The target is the bacterial DNA-binding protein HU-alpha.

Target sequence: MRKPELAAAIAESTGLSKTKANEVLTALTDEITRAVSDGNAVQLIGFGTFETRRRNERTGKNPQTGEAIKIPASNYVAFKAGKALKEAVN

Starting binder sequence: SEEEIAALLRLMTAAMAPDFPEIIEELGLTPIEDGDDGDAEYEMTEEQFEEFFDMVFDRLAEALRRS

Backbone model:
Amino acid sequence: MRKPELAAAIAESTGLSKTKANEVLTALTDEITRAVSDGNAVQLIGFGTFETRRRNERTGKNPQTGEAIKIPASNYVAFKAGKALKEAVN
Amino acid sequence: SEEEIAALLRLMTAAMAPDFPEIIEELGLTPIEDGDDGDAEYEMTEEQFEEFFDMVFDRLAEALRRS
Repeated sequence: MRKPELAAAIAESTGLSKTKANEVLTALTDEITRAVSDGNAVQLIGFGTFETRRRNERTGKNPQTGEAIKIPASNYVAFKAGKALKEAVN
Repeated sequence: SEEEIAALLRLMTAAMAPDFPEIIEELGLTPIEDGDDGDAEYEMTEEQFEEFFDMVFDRLAEALRRS
């Protein structure tokens, strides 16, 4: 889904201008992007929490060849679903 | 404003909640297992993170057009 199409749908449903809907959507995505890029957590009240976590570099093995491989340090995103979403999966 | 963002988050949550298990399955998200029966935590790569939001926004757009 392209962002302009999403903003247009929000505007049509809510009566907001397309410009206002786009500003709100941009503010949300920017906030999330900045928090993740900074290695921080962002709590989206009612939706869930995104947290950047880190794996340390370590040595593993290729399961097909048995050769030692180096698994580099990396970041990943941990998503903790909010109450409404937890209830959907239960 | 914070109120406008909170309203959007509520819309996003309502739009995706019925399909959340399907989204997890389609993306192949890995549950984070820490003896946690009531909490739903999932590990995402950067690619899965981007795909997750694409799906959420698609579902929001569809829900708004249906209502």

No experiment stands behind the structures or binding outcomes described here; all are computed predictions.

Carrying P21V and F52M, the binder is predicted to attach less firmly than the starting design. Originally, P21 in its first helix rests against target A88 and V89, and F52 in its second helix meets target F47, F50 and F79. The mutant cannot be placed reliably on the target, so its contacts are unknown, and neither mutation can be blamed alone.

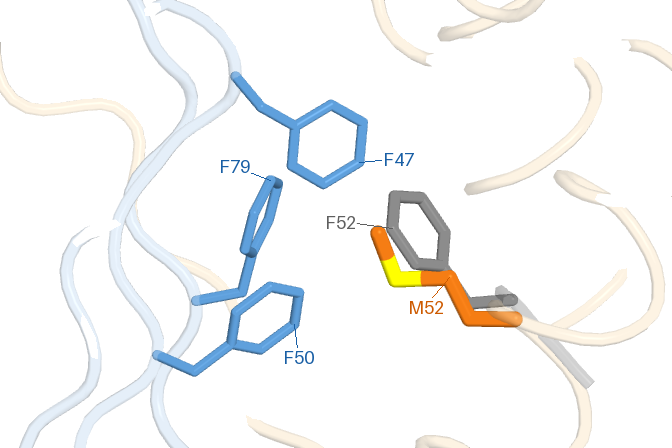
F52M is shown with target F47, F50 and F79, with the old side chain gray, the new one orange and the target's residues blue. Here and below, any dashes link polar atoms that lie close in one sampled model; the text goes by what most predictions agree on, which may be fewer bonds.

The modelled interaction benefits from E4P. Near the start of the binder's first helix, glutamate forms a salt bridge with target K20 and leans on V24, while proline keeps only the V24 contact. Proline is well tolerated in a helix's first turn, and its rigid, nonpolar ring may be worth more here than an exposed ion pair. This mutant becomes the current lead.

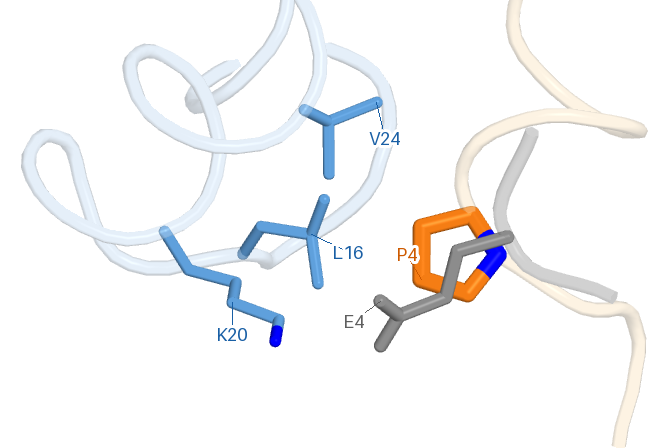
E4P is shown with target L16, K20 and V24.

The G38R mutant comes out level with the current lead in predicted affinity. Glycine, in a binder loop, makes a backbone hydrogen bond to target K86, whereas arginine only grazes K86 and N90. That bond appears dispensable, and the long side chain finds little to hold. The mutation is not kept.

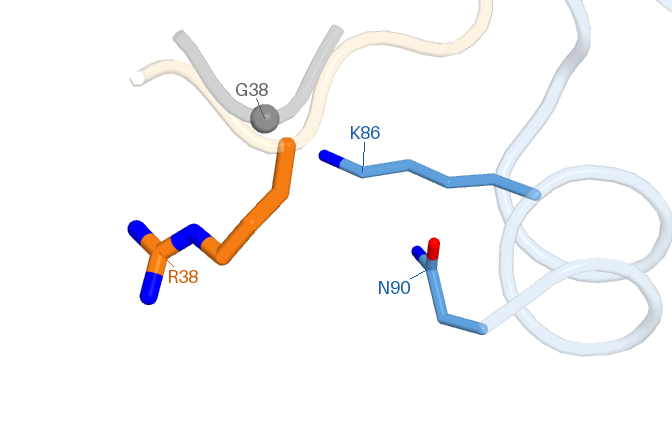
G38R is shown with target K86 and N90.

Pairing G38R with Y42F gives predicted binding that is probably indistinguishable from the current lead's. Arginine again just brushes target K86, and binder D39 loses its salt bridge to that lysine. Position 42, on the binder's strand, hydrogen-bonds to target F79 backbone to backbone, which phenylalanine does as well as tyrosine. Neither mutation is adopted here.

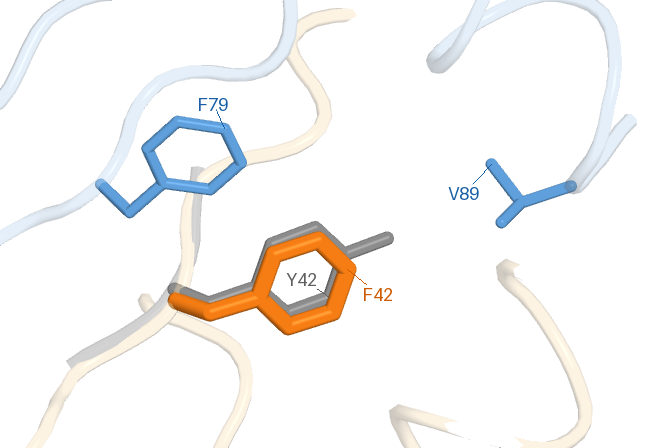
Y42F is shown with target F79 and V89.

Set against the current lead, F52Q underperforms by a wide predicted margin. The binder's phenylalanine contacts target F47, F50 and F79, but glutamine reaches only F50. Binder V56 also loses target F47, and a new hydrogen bond from binder T13 to the backbone of target G46 does not compensate. A polar amide is probably a poor substitute for a ring in this aromatic cluster, so F52 stays.

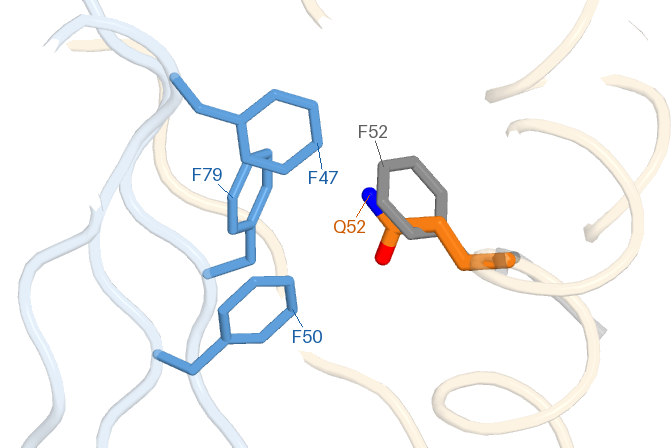
F52Q is shown with target F47, F50 and F79.

With D34K, the binder is expected to hold on about as firmly as the current lead. Neither aspartate nor lysine at this loop position makes a lasting contact with the target, which likely explains why even a charge reversal goes unnoticed. The lead is unchanged.

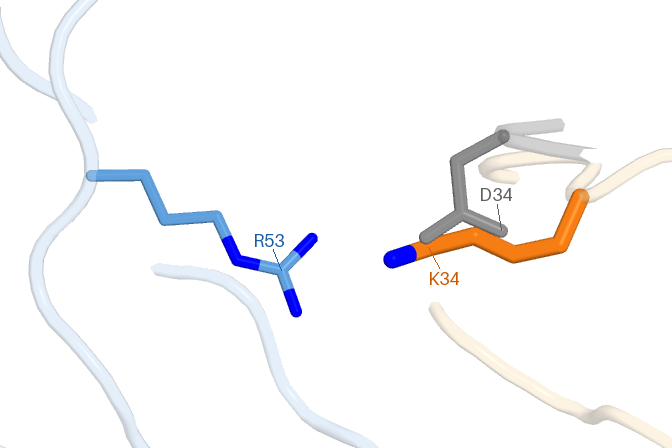
D34K is shown with target R53.

The predicted interaction is essentially unaffected by E41Q. On the binder's strand, glutamate forms a salt bridge with target R53 and lies against K80. Glutamine keeps the K80 contact and hydrogen-bonds to R53 instead, suggesting that the charge itself adds little. The lead retains E41.

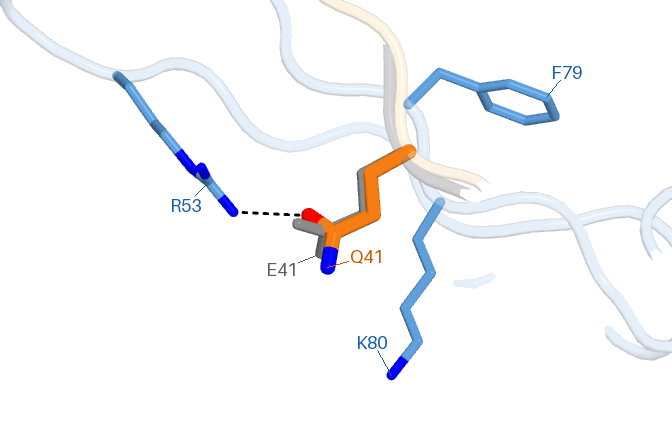
E41Q is shown with target R53, F79 and K80.

M12V brings a loss of predicted affinity. From the binder's first helix, methionine spans target L28 and F47. Valine touches only F47, and binder V56 loses its own contact with that ring. The shorter, branched side chain probably leaves the hydrophobic interface underfilled, and it is less suited to a helix. M12 stays.

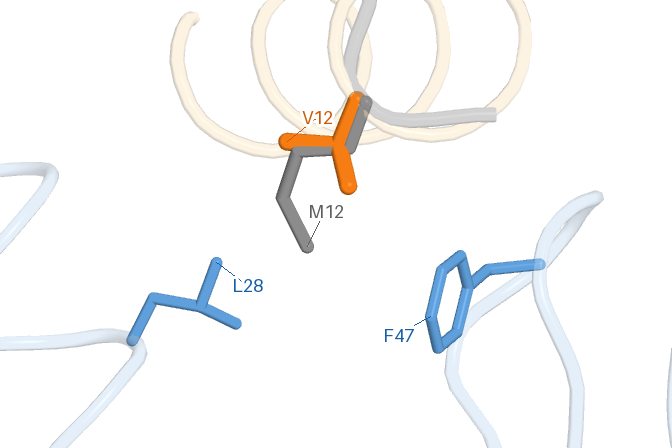
M12V is shown with target L28 and F47.

F53M probably binds no differently from the current lead, according to the prediction. In the binder's second helix, phenylalanine contacts target I32 and F50. Methionine keeps only F50, while binder L9 picks up target I45. A flexible hydrophobic side chain seems adequate here, but with no advantage it is not carried forward.

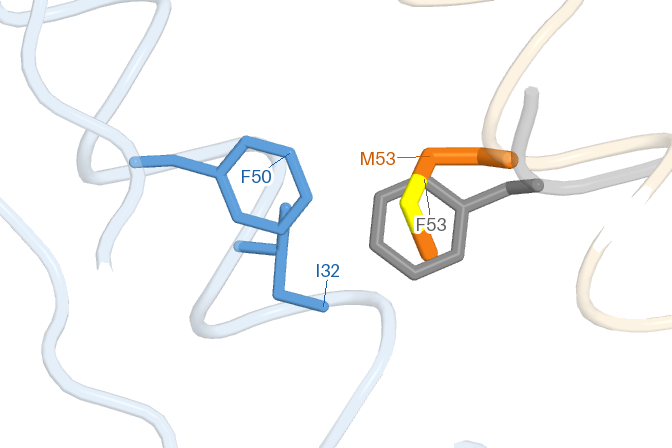
F53M is shown with target I32 and F50.

Compared with the current lead, E41R is a match in computed binding. The salt bridge with target R53 gives way to a positive charge close to both R53 and K80, although the side chain still lies against K80. Binder G38 loses its hydrogen bond to target K86, while binder D34 gains a salt bridge with R53, which may offset the repulsion. The mutation is set aside.

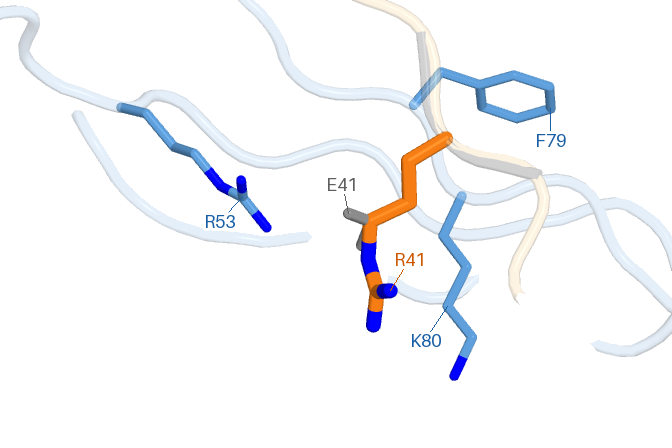
E41R is shown with target R53, F79 and K80.

Carrying L8F and E43L, the binder is predicted to attach less firmly than the current lead. In its first helix, L8 fits among target I10, V24, L25 and L28, of which phenylalanine keeps only I10 and L28. On its strand, E43 gives up a salt bridge with target R55 and a contact with Y76, and leucine touches A78 instead.

Other contacts shift too: binder M12, I32 and G38 lose target L28, A78 and K86, respectively, while binder D39 and D58 gain target K80 and M1. An ill-fitting ring, the lost ion pair or both could be responsible, and both mutations are dropped.

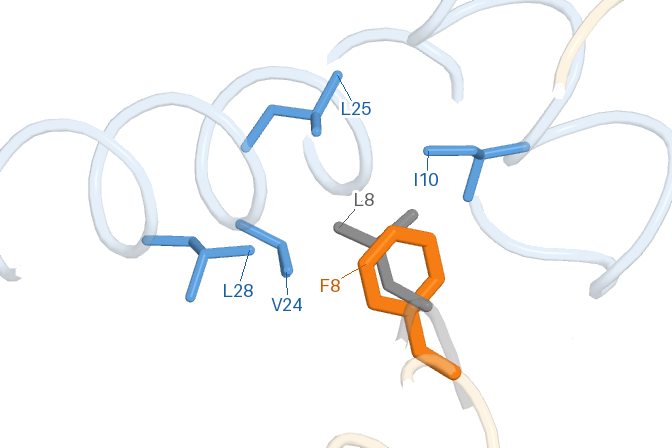
L8F is shown with target I10, V24, L25 and L28.

The modelled interaction is much the same with Y42F alone. The binder's backbone hydrogen bond to target F79 persists, so the tyrosine hydroxyl appears to contribute little. The current lead stands.

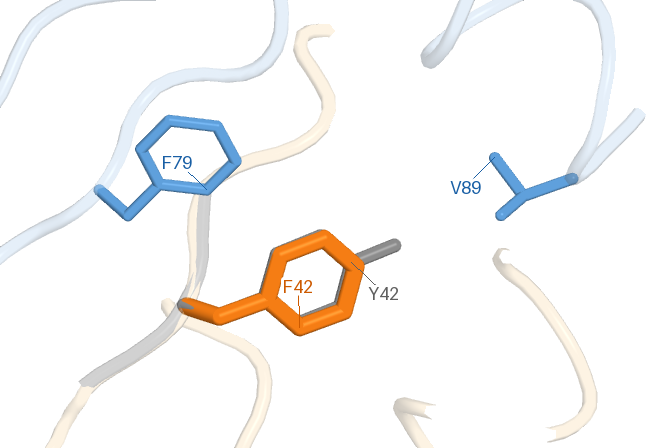
Y42F is shown with target F79 and V89.

E41H leaves predicted affinity on a par with the current lead. Histidine loses the salt bridge to target R53 but still rests against K80. Glutamate, glutamine, arginine and histidine all keep that contact and fare alike, so this binder position seems largely indifferent to charge. E41 remains.

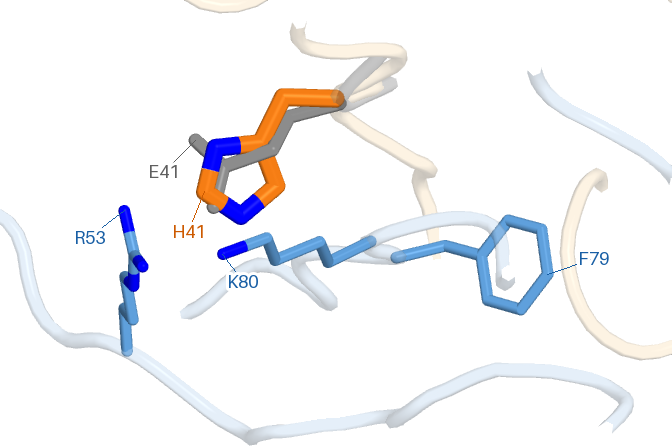
E41H is shown with target R53, F79 and K80.

Y42F together with A61L is predicted to bind far more tightly than the current lead. Binder position 42 keeps its backbone bond to target F79. In the binder's second helix, alanine 61 touches only target M1, whereas leucine reaches E5 and L6. The first helix gains contacts as well, with binder P4 meeting target K20 and binder I5 meeting V24 and L28.

Because Y42F alone makes no clear difference, A61L is the likely source of the gain, though it is never tested singly. The larger hydrophobic side chain plausibly fills space that alanine leaves open. Both mutations enter the new lead.

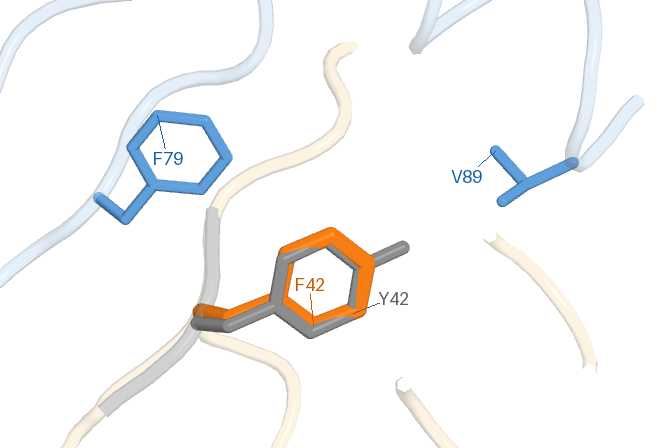
Y42F is shown with target F79 and V89.

Against this new lead, I5M comes out ahead in predicted affinity. Isoleucine in the binder's first helix contacts target V24 and L28, and methionine keeps both while adding A27. Binder E46 gains target V36, although binder L9 loses target L28 and binder F57 loses L25. The longer, unbranched side chain may follow the surface of the target helix more closely. This mutant becomes the current lead.

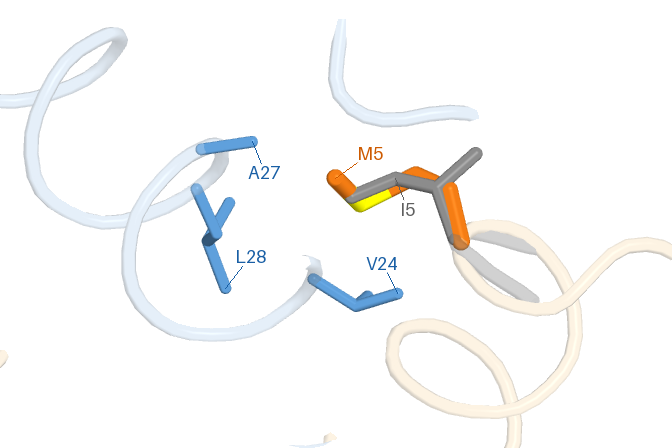
I5M is shown with target V24, A27 and L28.

With F57I, the binder is expected to attach much less firmly. From its second helix, phenylalanine reaches target M1, L6, L28 and T29, while isoleucine retains only L6. Binder F53 also loses target L44 and F47, and binder E46 loses V36. Being hydrophobic is apparently not enough here: the broad ring probably fills the site and helps seat the helix. F57 stays.

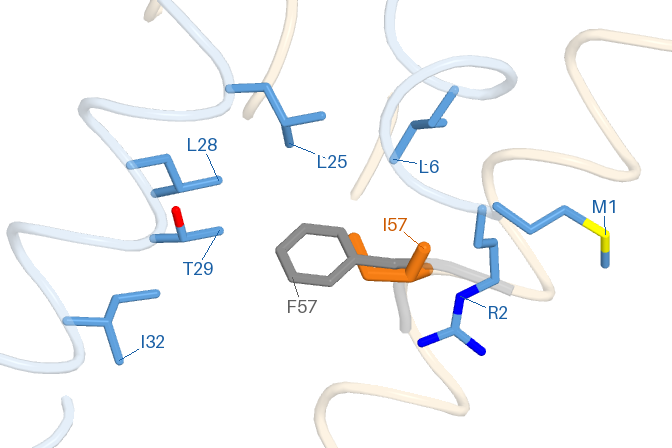
F57I is shown with target M1, R2, L6, L25, L28, T29 and I32.

The predicted interaction is largely unaffected by F49M. In the binder's second helix, phenylalanine contacts target I32, V36, F50 and V77. Methionine keeps all but I32, and binder F57 regains target L25. It seems to cover this patch about as well as the ring, and the lead is unchanged.

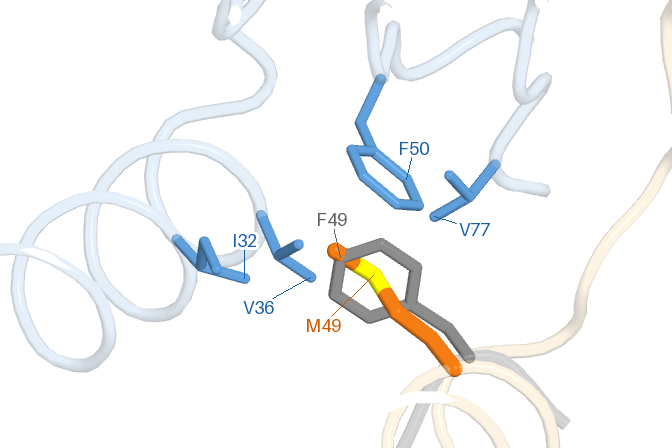
F49M is shown with target I32, V36, F50 and V77.

The best design overall carries E4P, I5M, Y42F and A61L. Its interface is modelled with confidence, and it is predicted to bind far better than the starting design.

Final binder sequence: SEEPMAALLRLMTAAMAPDFPEIIEELGLTPIEDGDDGDAEFEMTEEQFEEFFDMVFDRLLEALRRS

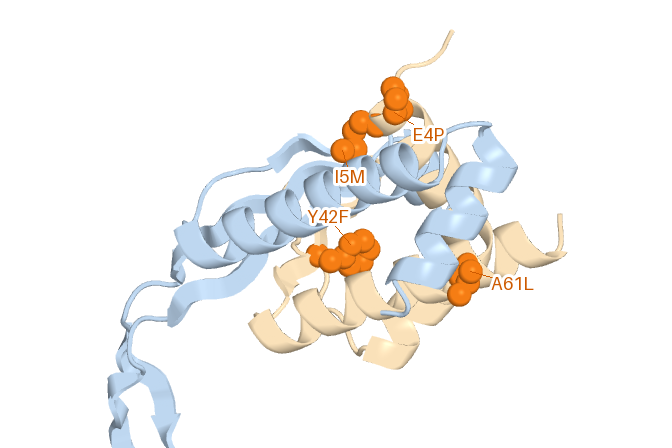
The final complex is shown with the target pale blue, the binder pale orange and the side chains that differ from the start as orange spheres.

For this target, the predictions favor a binder that covers its hydrophobic surface with well-fitted side chains from two helices. In the second helix, they favor phenylalanine at 52, against target F47 and F79, and at 57, against target M1, L6, L28 and T29, along with leucine at 61 beside target E5 and L6. Positions 49 and 53 accept either phenylalanine or methionine. In the first helix, they favor proline at 4 and methionine at 5 along target V24, and methionine at 12 to span target L28 and F47.

The binder's strand pairs with target V77, F79 and A81 through its backbone, and the side chains tried at 41 and 42, like those at loop positions 34 and 38, make little predicted difference. Binder L8, P21 and E43 are prudent to keep, although each is changed only alongside another mutation. The predictions argue most clearly against a polar side chain at 52 and against shorter, branched replacements at 12 and 57.